# Nanobody design against a YgjP-like metallopeptidase domain

The target was a YgjP-like metallopeptidase domain-containing protein from unclassified Elusimicrobiota.

Target sequence: MLIASVAADEPLRAGLPEGDLVALFRARAEFWAPYLGVSFNRVSVKDQRTLWGSCTRAGNLNFSWRLALAPEAVLDYLVVHELAHRAQMNHSRRFWEVVERACPGHRTHRRWLRRNGPALFRAVKPD

Starting nanobody, numbered sequentially along the chain: QVQLQESGGGLVQAGGSLRLSCAASGSNFRISLTGWYRQAPGKQRELLASITKYDLTKYADSVKDRFTISRDNAKNTVYLQINSLKPEDTAVYYCNSLIVDESDNLAEYWGQGTQVTVSS

Predicted structure:
């Protein structure tokens, strides 16, 4: 009897539309926003080389498409990071307390991005 | 350690079709992005198509009406269907994958290449 695995490391695709990067990031933001008690407006995906993501005061979330090549936990950390700006715009202790509540492994994921960023940067953008 | 193996090349008449395969093997790896490239004698290697683990694709303008990239996760294999082949498509075809290994490191892997020869 084969039992399908339902694990935290399953690809994010289980509940996500395929073939649309904006839909991928929006679905994760929609998952995390109520957990953090915040809202957001629109999600955009860009080919950014120095920032993995951003959040405007209006609640517009922007993400580098290159995050879609990272482990799912790293992608989720960045989504949580940008959503946390809805509660605290600067990177104060309060900001990191919000991030840590949703993502206790955030330091590991930040290190991963620093270590693997050059490889992500060299990747060719899909459509 | 991960290895990529291309297959499916060969000699084909103009107007014909081939399906190239790029099979990944090894322990505890996850493929993030695979691209198909080609290099003809005296030319630079060029990207033809790519596909992410989320099935997002990109095609070079020169081939987008004739080539189709796809993948089979169960087999760790990425395919390139190449149709309406022309003599100008004659080249060595390579696959390249960005792969997260079991130590959580992202690395780039190349296959050895498969020859496609299109006769007129």
């Amino acid at each position: 009897m084969l039992i399908a695995s339902v694990a935290a490391d399953e690809p994010l695709r289980a509940g996500l539309p395929e073939g649309d990067l904006v839909a991928l990031f929006r679905a994760r933001a929609e998952f995390w926003a109520p957990y953090l008690g915040v809202s957001f407006n629109r999600v955009s995906v860009k080919d950014q080389r120095t920032l993995w993501g951003s959040c405007t005061r209006a609640g517009n979330l922007n993400f580098s498409w290159r995050l879609a090549l990272a482990p799912e936990a790293v992608l989720d950390y960045l989504v949580v990071h940008e959503l946390a700006h809805r509660a605290q715009m600067n990177h104060s202790r309060r900001f990191w307390e919000v991030v840590e509540r949703a993502c206790p492994g955030h330091r590991t994921h930040r290190r991963w991005l620093r270590r693997n960023g050059p490889a992500l940067f060299r990747a060719v953008k899909p459509d | 350690q991960v290895q990529l193996q291309e297959s499916g090349g060969g000699l084909v008449q103009a107007g014909g079709s081939l399906r190239l395969s790029c099979a990944a093997s090894g322990s505890n790896f996850r493929i993030s992005l695979t691209g198909w490239y080609r290099q003809a004698p005296g030319k630079q290697r060029e990207l033809l198509a790519s596909i992410t683990k989320y099935d997002l694709t990109k095609y070079a303008d020169s081939v987008k009406d004739r080539f189709t990239i796809s993948r089979d996760n169960a087999k760790n294999t990425v395919y390139l269907q190449i149709n309406s082949l022309k003599p100008e498509d004659t080249a060595v075809y390579y696959c390249n994958s960005l792969i997260v290994d079991e130590s959580d490191n992202l690395a780039e892997y190349w296959g050895q290449g498969t020859q496609v020869t299109v006769s007129s």

All structures and binding outcomes here are computer predictions, not measurements.

## CDR2 and the CDR3 leucine

The first candidate carried p.Tyr54Ile and p.Leu56Ile in CDR2. Binder Tyr54 had rested against target Leu24 and Ala68, and binder Leu56 against target Gly19, Asp20 and Leu21. Predicted affinity was far lower, and the starting design remained the template. No reliable pose emerged. Isoleucine is shorter than tyrosine and branches closer to the backbone than leucine, so either edit might have spoiled the fit.

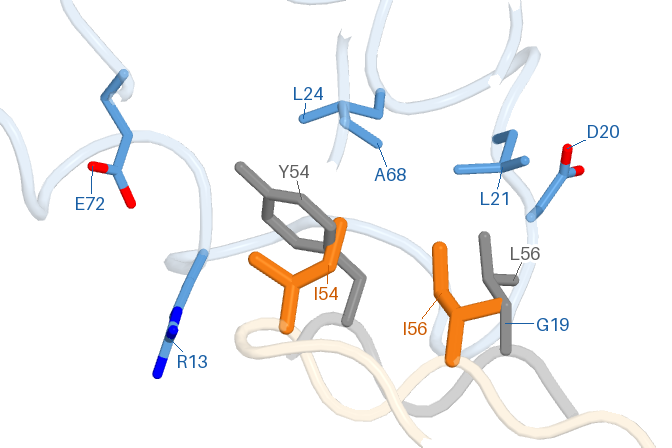
Binder edits p.Tyr54Ile and p.Leu56Ile near target Leu21, Leu24 and Ala68, with old side chains gray, new ones orange and target residues blue. In every panel, a dashed line is a polar contact in that particular model; the description keeps to bonds found in a majority of the models.

Next came p.Lys53Gly, p.Leu56Gly and p.Leu106Phe. Binder Lys53 had hydrogen-bonded to the backbone of target Ala70, while Leu56 covered the target's Gly19–Leu21 stretch. In CDR3, Leu106 had nestled among target Trp112, Asn116, Ala119 and Leu120, its backbone hydrogen-bonded to Asn116. The combination was predicted to impair binding. Its placement was uncertain, but the glycines removed contacting side chains, and phenylalanine may have suited the leucine's site poorly.

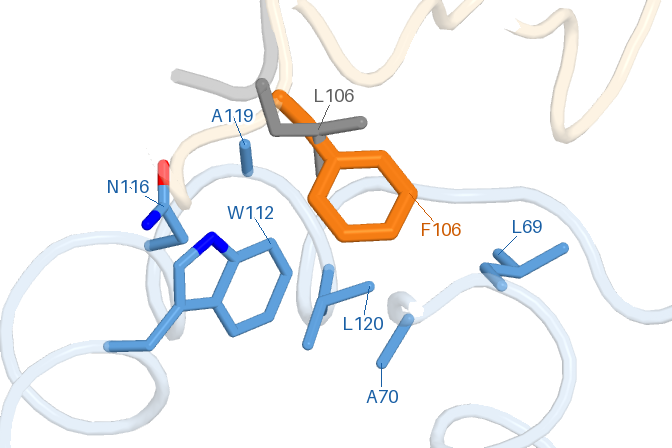
Edit p.Leu106Phe overlaid on the template's pose, near target Trp112, Asn116 and Leu120.

The pair p.Leu56Ala and p.Leu106Arg replaced the same binder leucines, one beside target Leu21 and the other beside target Trp112. Predicted affinity fell sharply, and the complex could not be modelled with confidence. Alanine offers little surface for packing, and arginine would bring a charge into a largely nonpolar site.

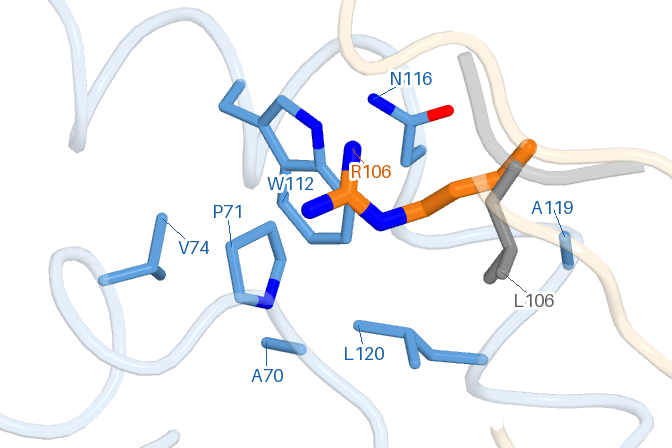
Edit p.Leu106Arg overlaid on the template's pose, near target Trp112, Ala119 and Leu120.

Another candidate combined p.Leu56Ile with p.Val100Ile. Binder Leu56 had lain along target Gly19–Leu21, whereas Val100 in CDR3 had no consistent partner. These edits were predicted to improve binding, and both entered the template. In a shifted pose, binder Ile56 retained target Gly19 and Leu21, and Ile100 reached target Pro71 and Trp112. The extra carbon at position 100 plausibly filled a hydrophobic gap, although neither edit was tested alone. Since isoleucine was tolerated at position 56 here, p.Tyr54Ile became the likelier liability in the first candidate.

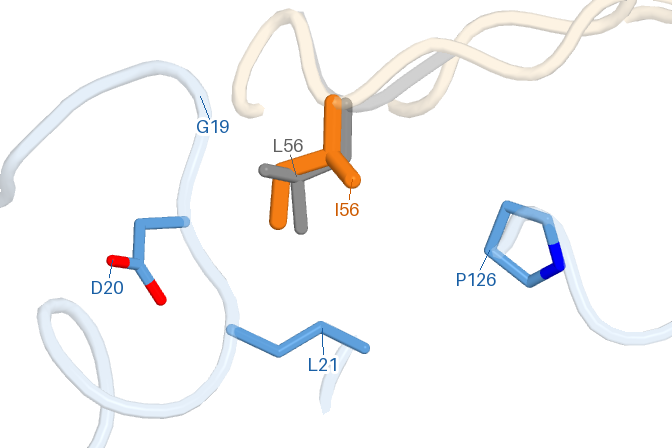
Edit p.Leu56Ile beside target Gly19, Asp20 and Leu21.

## CDR3 and the surface around target Trp112

Edits p.Asp104Val, p.Asn105Tyr and p.Leu106Gln rewrote consecutive CDR3 positions. Binder Asp104 had hydrogen-bonded to target Trp112, Asn105 had bonded to target Arg115, and Leu106 had filled the adjoining hydrophobic site. The set was predicted to impair binding severely, and it yielded no dependable pose. It made polar positions greasier and a greasy position polar, probably mismatching the target's surface.

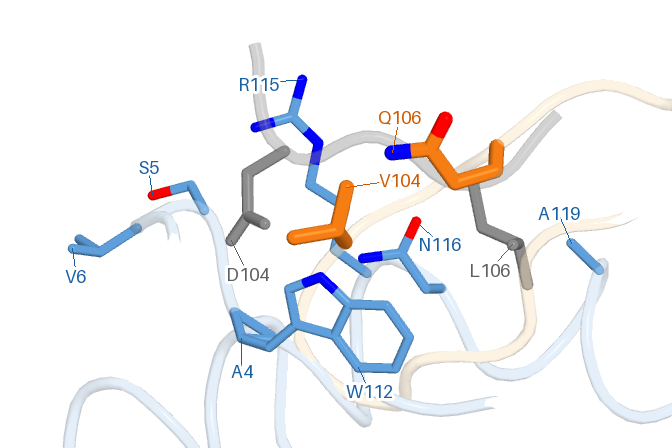
Edits p.Leu106Gln and p.Asp104Val overlaid on the template's pose, near target Trp112, Arg115 and Asn116.

One candidate spanned the CDRs with p.Ser32Ile, p.Tyr54Lys and p.Leu106His. Binder Ser32 had touched target Leu69 and hydrogen-bonded to its backbone. The template's Tyr54 lay against target Leu24, Ala68 and Glu72, and its Leu106 against the Trp112 site. Predicted affinity was much lower, with the binding geometry unresolved. Isoleucine lacks serine's hydroxyl, while lysine and histidine may have been poor substitutes on nonpolar surfaces.

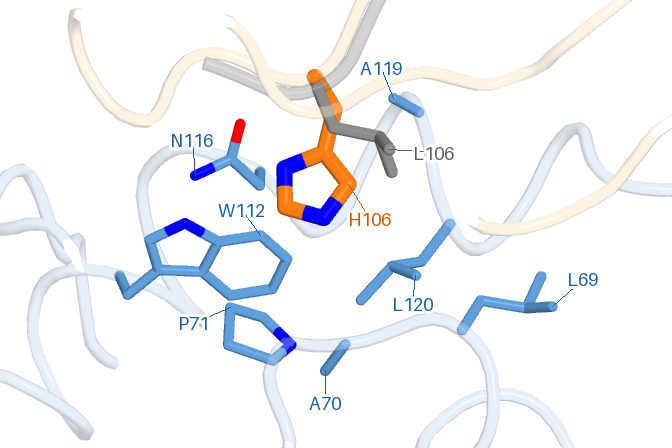
Edit p.Leu106His overlaid on the template's pose, near target Trp112, Asn116 and Leu120.

With p.Arg30Gly, p.Leu98Val and p.Leu106Asn, the binder's side chains changed at a glancing contact with target Pro71, a packing contact with target Ala123 and the Trp112 site, respectively. A large loss of affinity was predicted. No convincing complex formed, perhaps because valine has less reach than leucine and asparagine is far more polar.

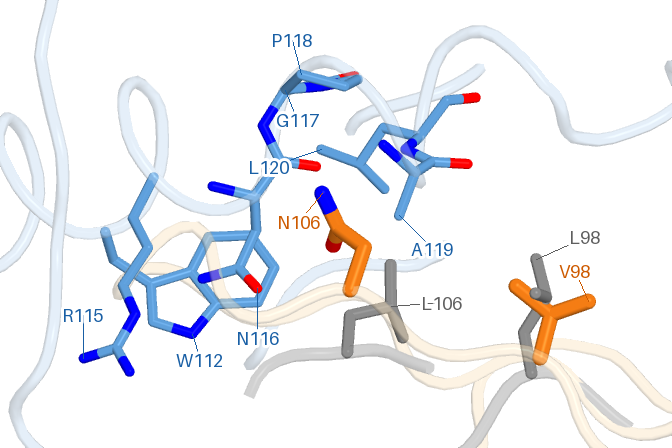
Edits p.Leu106Asn and p.Leu98Val overlaid on the template's pose, with target Trp112, Ala119 and Leu120.

Edit p.Leu106Asn recurred alongside p.Ser103Asp and p.Asp104Gly. Binder Ser103 had only grazed target Arg115, while Asp104 and Leu106 both engaged target Trp112. This candidate was predicted to impair binding greatly and also lacked a trustworthy pose. Glycine may have loosened the loop. Every replacement of Leu106 had accompanied a predicted loss, suggesting a need for leucine's shape and hydrophobicity, though other edits were always present.

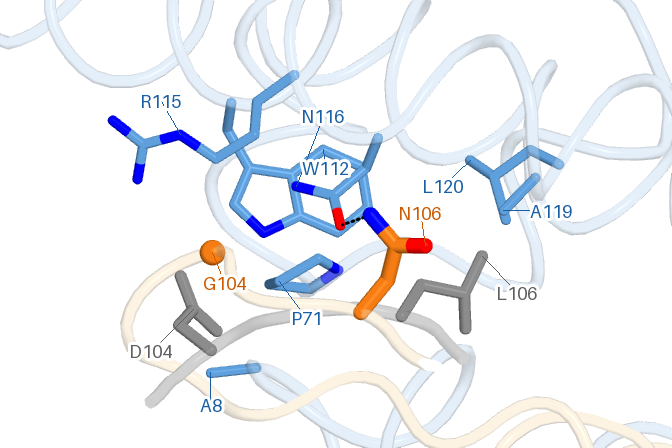
Edits p.Leu106Asn and p.Asp104Gly near target Trp112, Arg115 and Asn116.

## The surface around target Leu21, Leu24 and Pro71

Edits p.Lys53Leu, p.Ile56Tyr and p.Ile100Val were tried together. Binder Lys53 had bonded to the backbone of target Ala70, Ile56 had contacted target Gly19 and Leu21, and Ile100 had bridged target Pro71 and Trp112. Predicted affinity dropped steeply, leaving no clear pose to inspect. A leucine side chain cannot donate a hydrogen bond, tyrosine may have been too bulky, and valine had previously made no lasting contact at position 100.

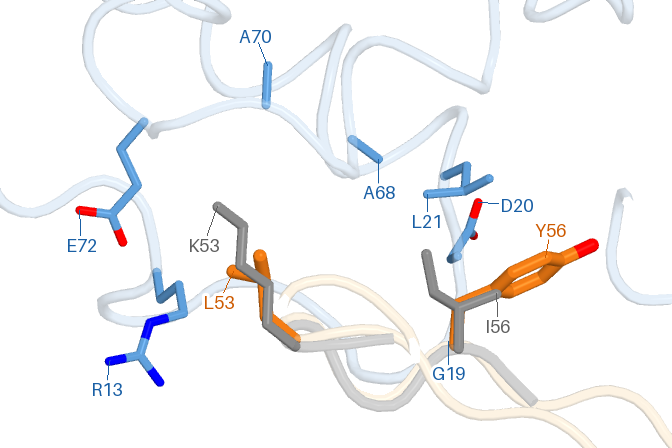
Edits p.Ile56Tyr and p.Lys53Leu near target Gly19, Leu21 and Ala70.

A candidate with p.Tyr54Gly, p.Ile100Ala and p.Asn105Gly trimmed the binder's side chains facing target Leu24, Pro71 and Arg115, respectively. The trimming was predicted to impair binding heavily. The nanobody found no well-defined placement, consistent with lost packing surface and more flexible loops.

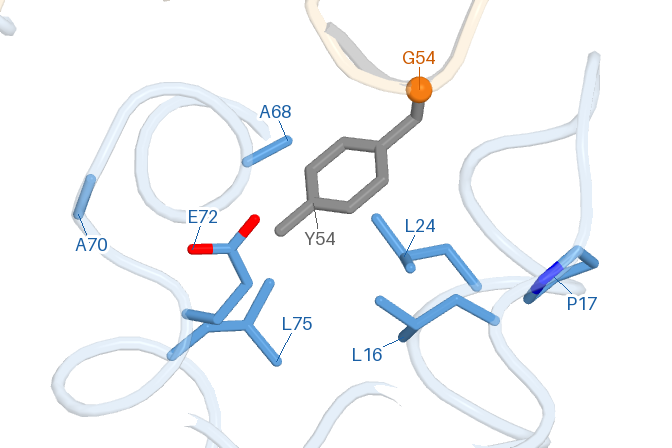
Edit p.Tyr54Gly overlaid on the template's pose, near target Leu24, Ala68 and Glu72.

The pair p.Lys53Thr and p.Ile56Val shortened the binder residues that met the target's Ala70 backbone and its Gly19 and Leu21. Predicted affinity was lower. After a shift in pose, binder Val56 kept the same partners, but Thr53 merely brushed target Arg13. Threonine was probably too short to reach Ala70, making the lost hydrogen bond the more visible explanation.

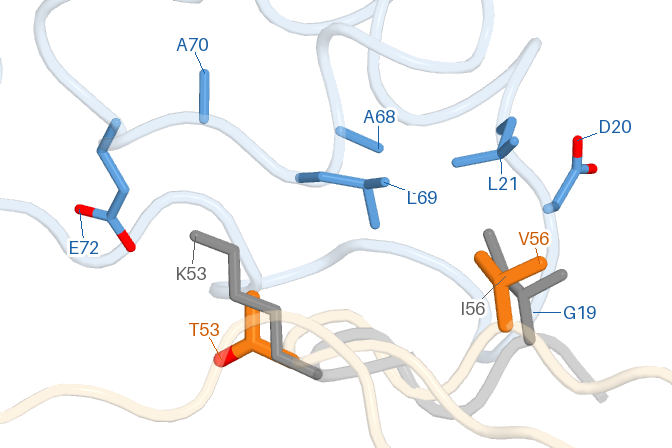
Edits p.Ile56Val and p.Lys53Thr near target Gly19, Leu21 and Ala70.

## CDR2 and the target's terminal regions

The single edit p.Lys58Arg changed a binder residue that leaned on target Pro126. Predicted affinity was essentially unchanged, and the template kept lysine. In the adjusted pose, Arg58 touched target Lys125 as well as Pro126. The added packing may have been offset by placing its positive charge beside that lysine.

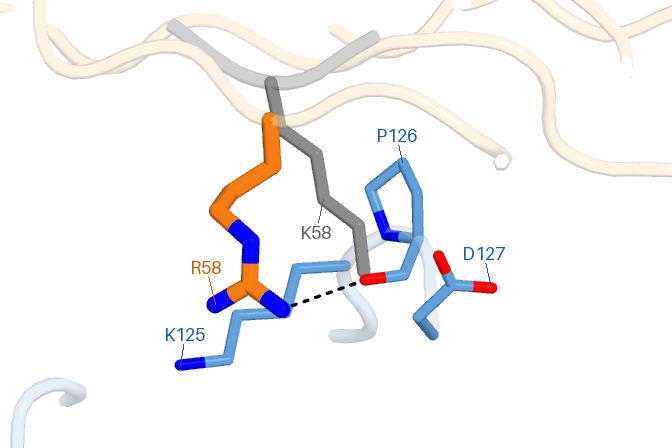
Edit p.Lys58Arg beside target Lys125, Pro126 and Asp127.

Edits p.Tyr54Leu and p.Lys58Ile put aliphatic side chains where the binder had met target Leu24, Ala68 and Glu72, and target Pro126, respectively. They were predicted to impair binding. The nanobody moved, bringing its Ile58 against target Leu16 and its Thr52 against target Leu69, while Leu54 only skimmed target Leu24 and Ala68. The new contacts apparently did not make up for those given up.

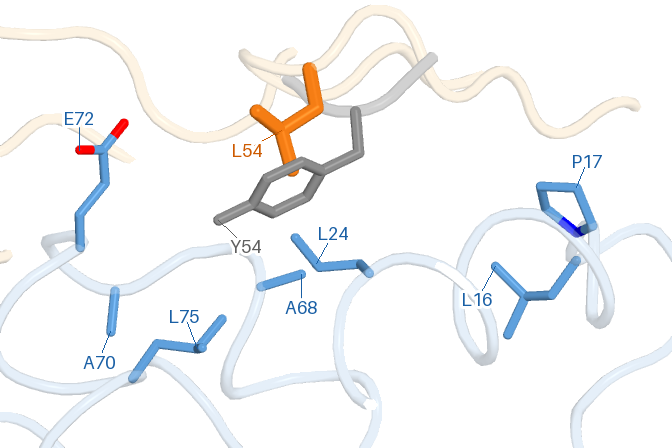
Edit p.Tyr54Leu near target Leu24, Ala68 and Glu72.

The next candidate carried p.Thr52Ser, p.Tyr54Phe and p.Ser103Asp. Binder Thr52 and Ser103 had made marginal contact with target Leu69 and Arg115, respectively, while Tyr54 occupied the site at target Leu24. Predicted affinity was far lower, without a credible pose. The earlier contacts did not explain so large a loss. Tyrosine's hydroxyl may have mattered, but so may the other edits, and p.Ser103Asp had already appeared in another large predicted loss.

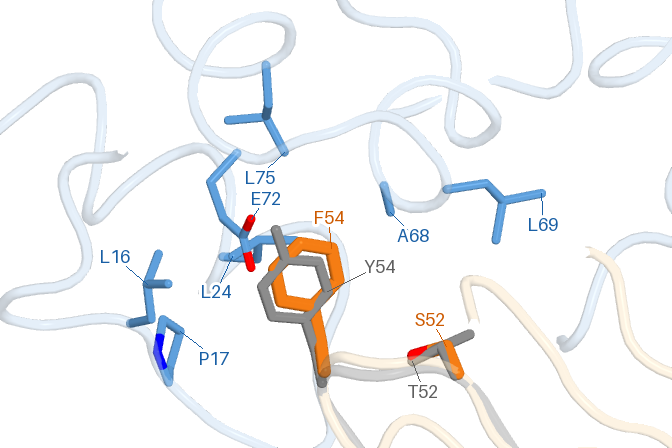
Edits p.Tyr54Phe and p.Thr52Ser overlaid on the template's pose, near target Leu24, Leu69 and Glu72.

Edits p.Tyr54Leu and p.Ile56Phe moved the aromatic ring within CDR2. Binder Tyr54 had covered target Leu24, Ala68 and Glu72, and Ile56 had covered target Gly19 and Leu21. The exchange was predicted to impair binding markedly. In the altered pose, binder Phe56 met target Leu16, Asp20 and Leu24, Lys58 reached target Ala14, and Leu54 scarcely touched target Leu24 and Glu72. A ring at position 56 apparently could not stand in for one at 54.

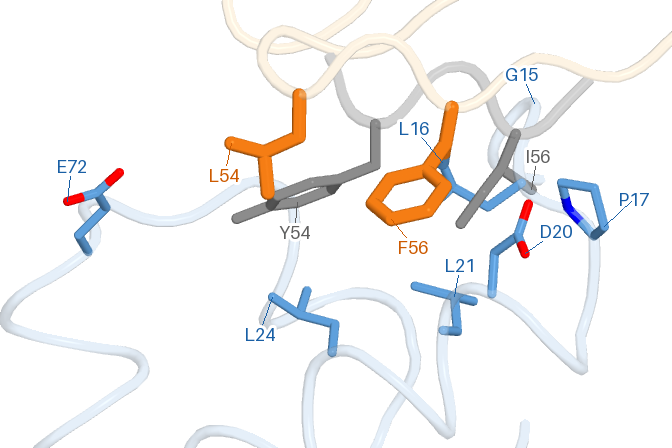
Edits p.Ile56Phe and p.Tyr54Leu near target Leu16, Asp20 and Leu24.

Another set comprised p.Ser50Lys, p.Lys58Glu and p.Asn105Ser. Binder Ser50 had lightly touched target Pro126, Lys58 had rested on it, and Asn105 had hydrogen-bonded to target Arg115. Predicted affinity was higher, and this candidate became the template.

The pose shifted so that binder Lys50 lay along target Ala14–Leu16, hydrogen-bonding to the backbones of Ala14 and Gly15. Binder Glu58 and Ile56 met target Pro17, Thr52 met target Leu16, and Ile56 left target Gly19. Binder Ser105 only brushed target Arg115 and Asn116, suggesting that the old hydrogen bond was dispensable. The gain could not be assigned to one edit.

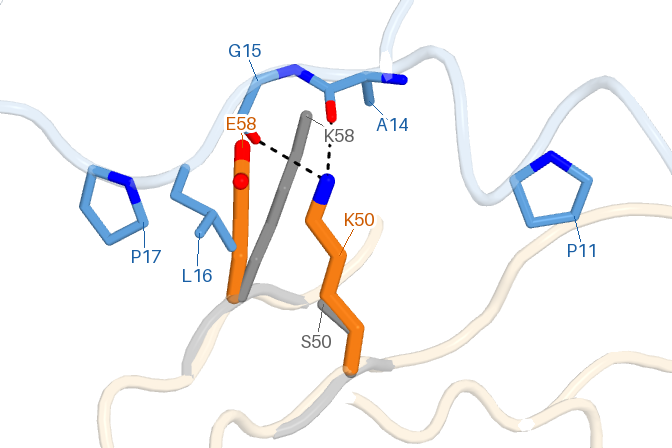
Edits p.Lys58Glu and p.Ser50Lys near target Ala14, Gly15 and Pro17, with the two binders superposed.

Edit p.Lys50Ser then reverted the binder lysine that had bonded to target Ala14 and Gly15. The reversion was predicted to improve binding and was kept. The pose moved again, with binder Ser50 against target Pro126 and framework Leu47 against target Val124, Lys125 and Pro126. The binder's new contacts with target Leu16 and Pro17 disappeared, and its Glu58 formed a salt bridge with target Lys125. Despite its hydrogen bonds, Lys50 had probably kept the nanobody from a better fit against the target's C-terminal tail.

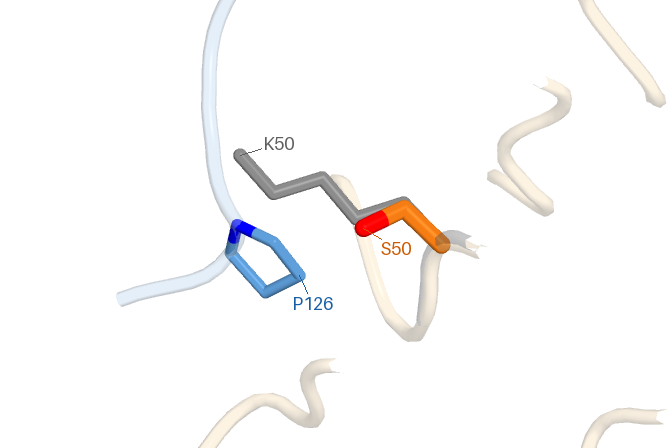
Edit p.Lys50Ser beside target Pro126, with the two binders superposed.

## What the target favors

That last template was the best design, with a confidently modelled interface and much higher predicted affinity than the start. It carried p.Leu56Ile, p.Lys58Glu, p.Val100Ile and p.Asn105Ser.

Final sequence: QVQLQESGGGLVQAGGSLRLSCAASGSNFRISLTGWYRQAPGKQRELLASITKYDITEYADSVKDRFTISRDNAKNTVYLQINSLKPEDTAVYYCNSLIIDESDSLAEYWGQGTQVTVSS

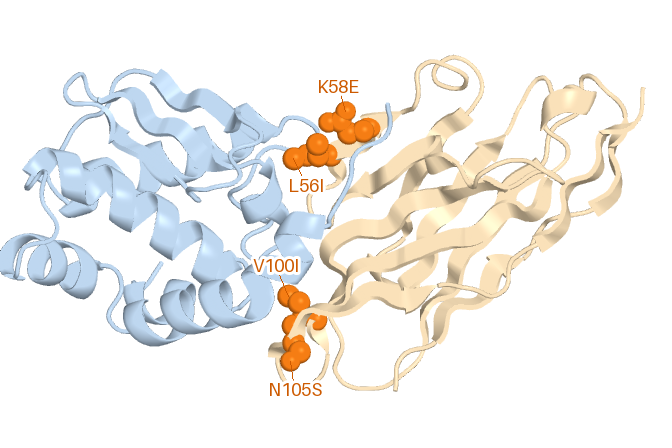
The final complex, with the target pale blue, the binder pale orange and side chains that differ from the start shown as orange spheres.

The predictions favor hydrophobic side chains of particular shapes. On the binder, these are Leu106 against the target's helical Trp112, Asn116, Ala119 and Leu120, Ile100 against target Pro71 and Trp112, Tyr54 against target Leu24, Ala68 and Glu72, and a medium aliphatic residue at 56 against target Gly19–Leu21. They also favor keeping binder Ser32 and Lys53 for hydrogen bonds to the backbones of target Leu69 and Ala70, and binder Asp104, whose backbone bonds to target Trp112.

At the target's tail, the preferred model has a small binder residue at 50, Leu47 for packing and an acidic residue at 58 opposite target Lys125. The predictions argue against lysine at binder position 50, which was tested in isolation. Less directly, since those edits came in groups, they discourage replacing Tyr54 or Leu106, shortening Lys53 or Ile100, and putting a very small or aromatic residue at 56.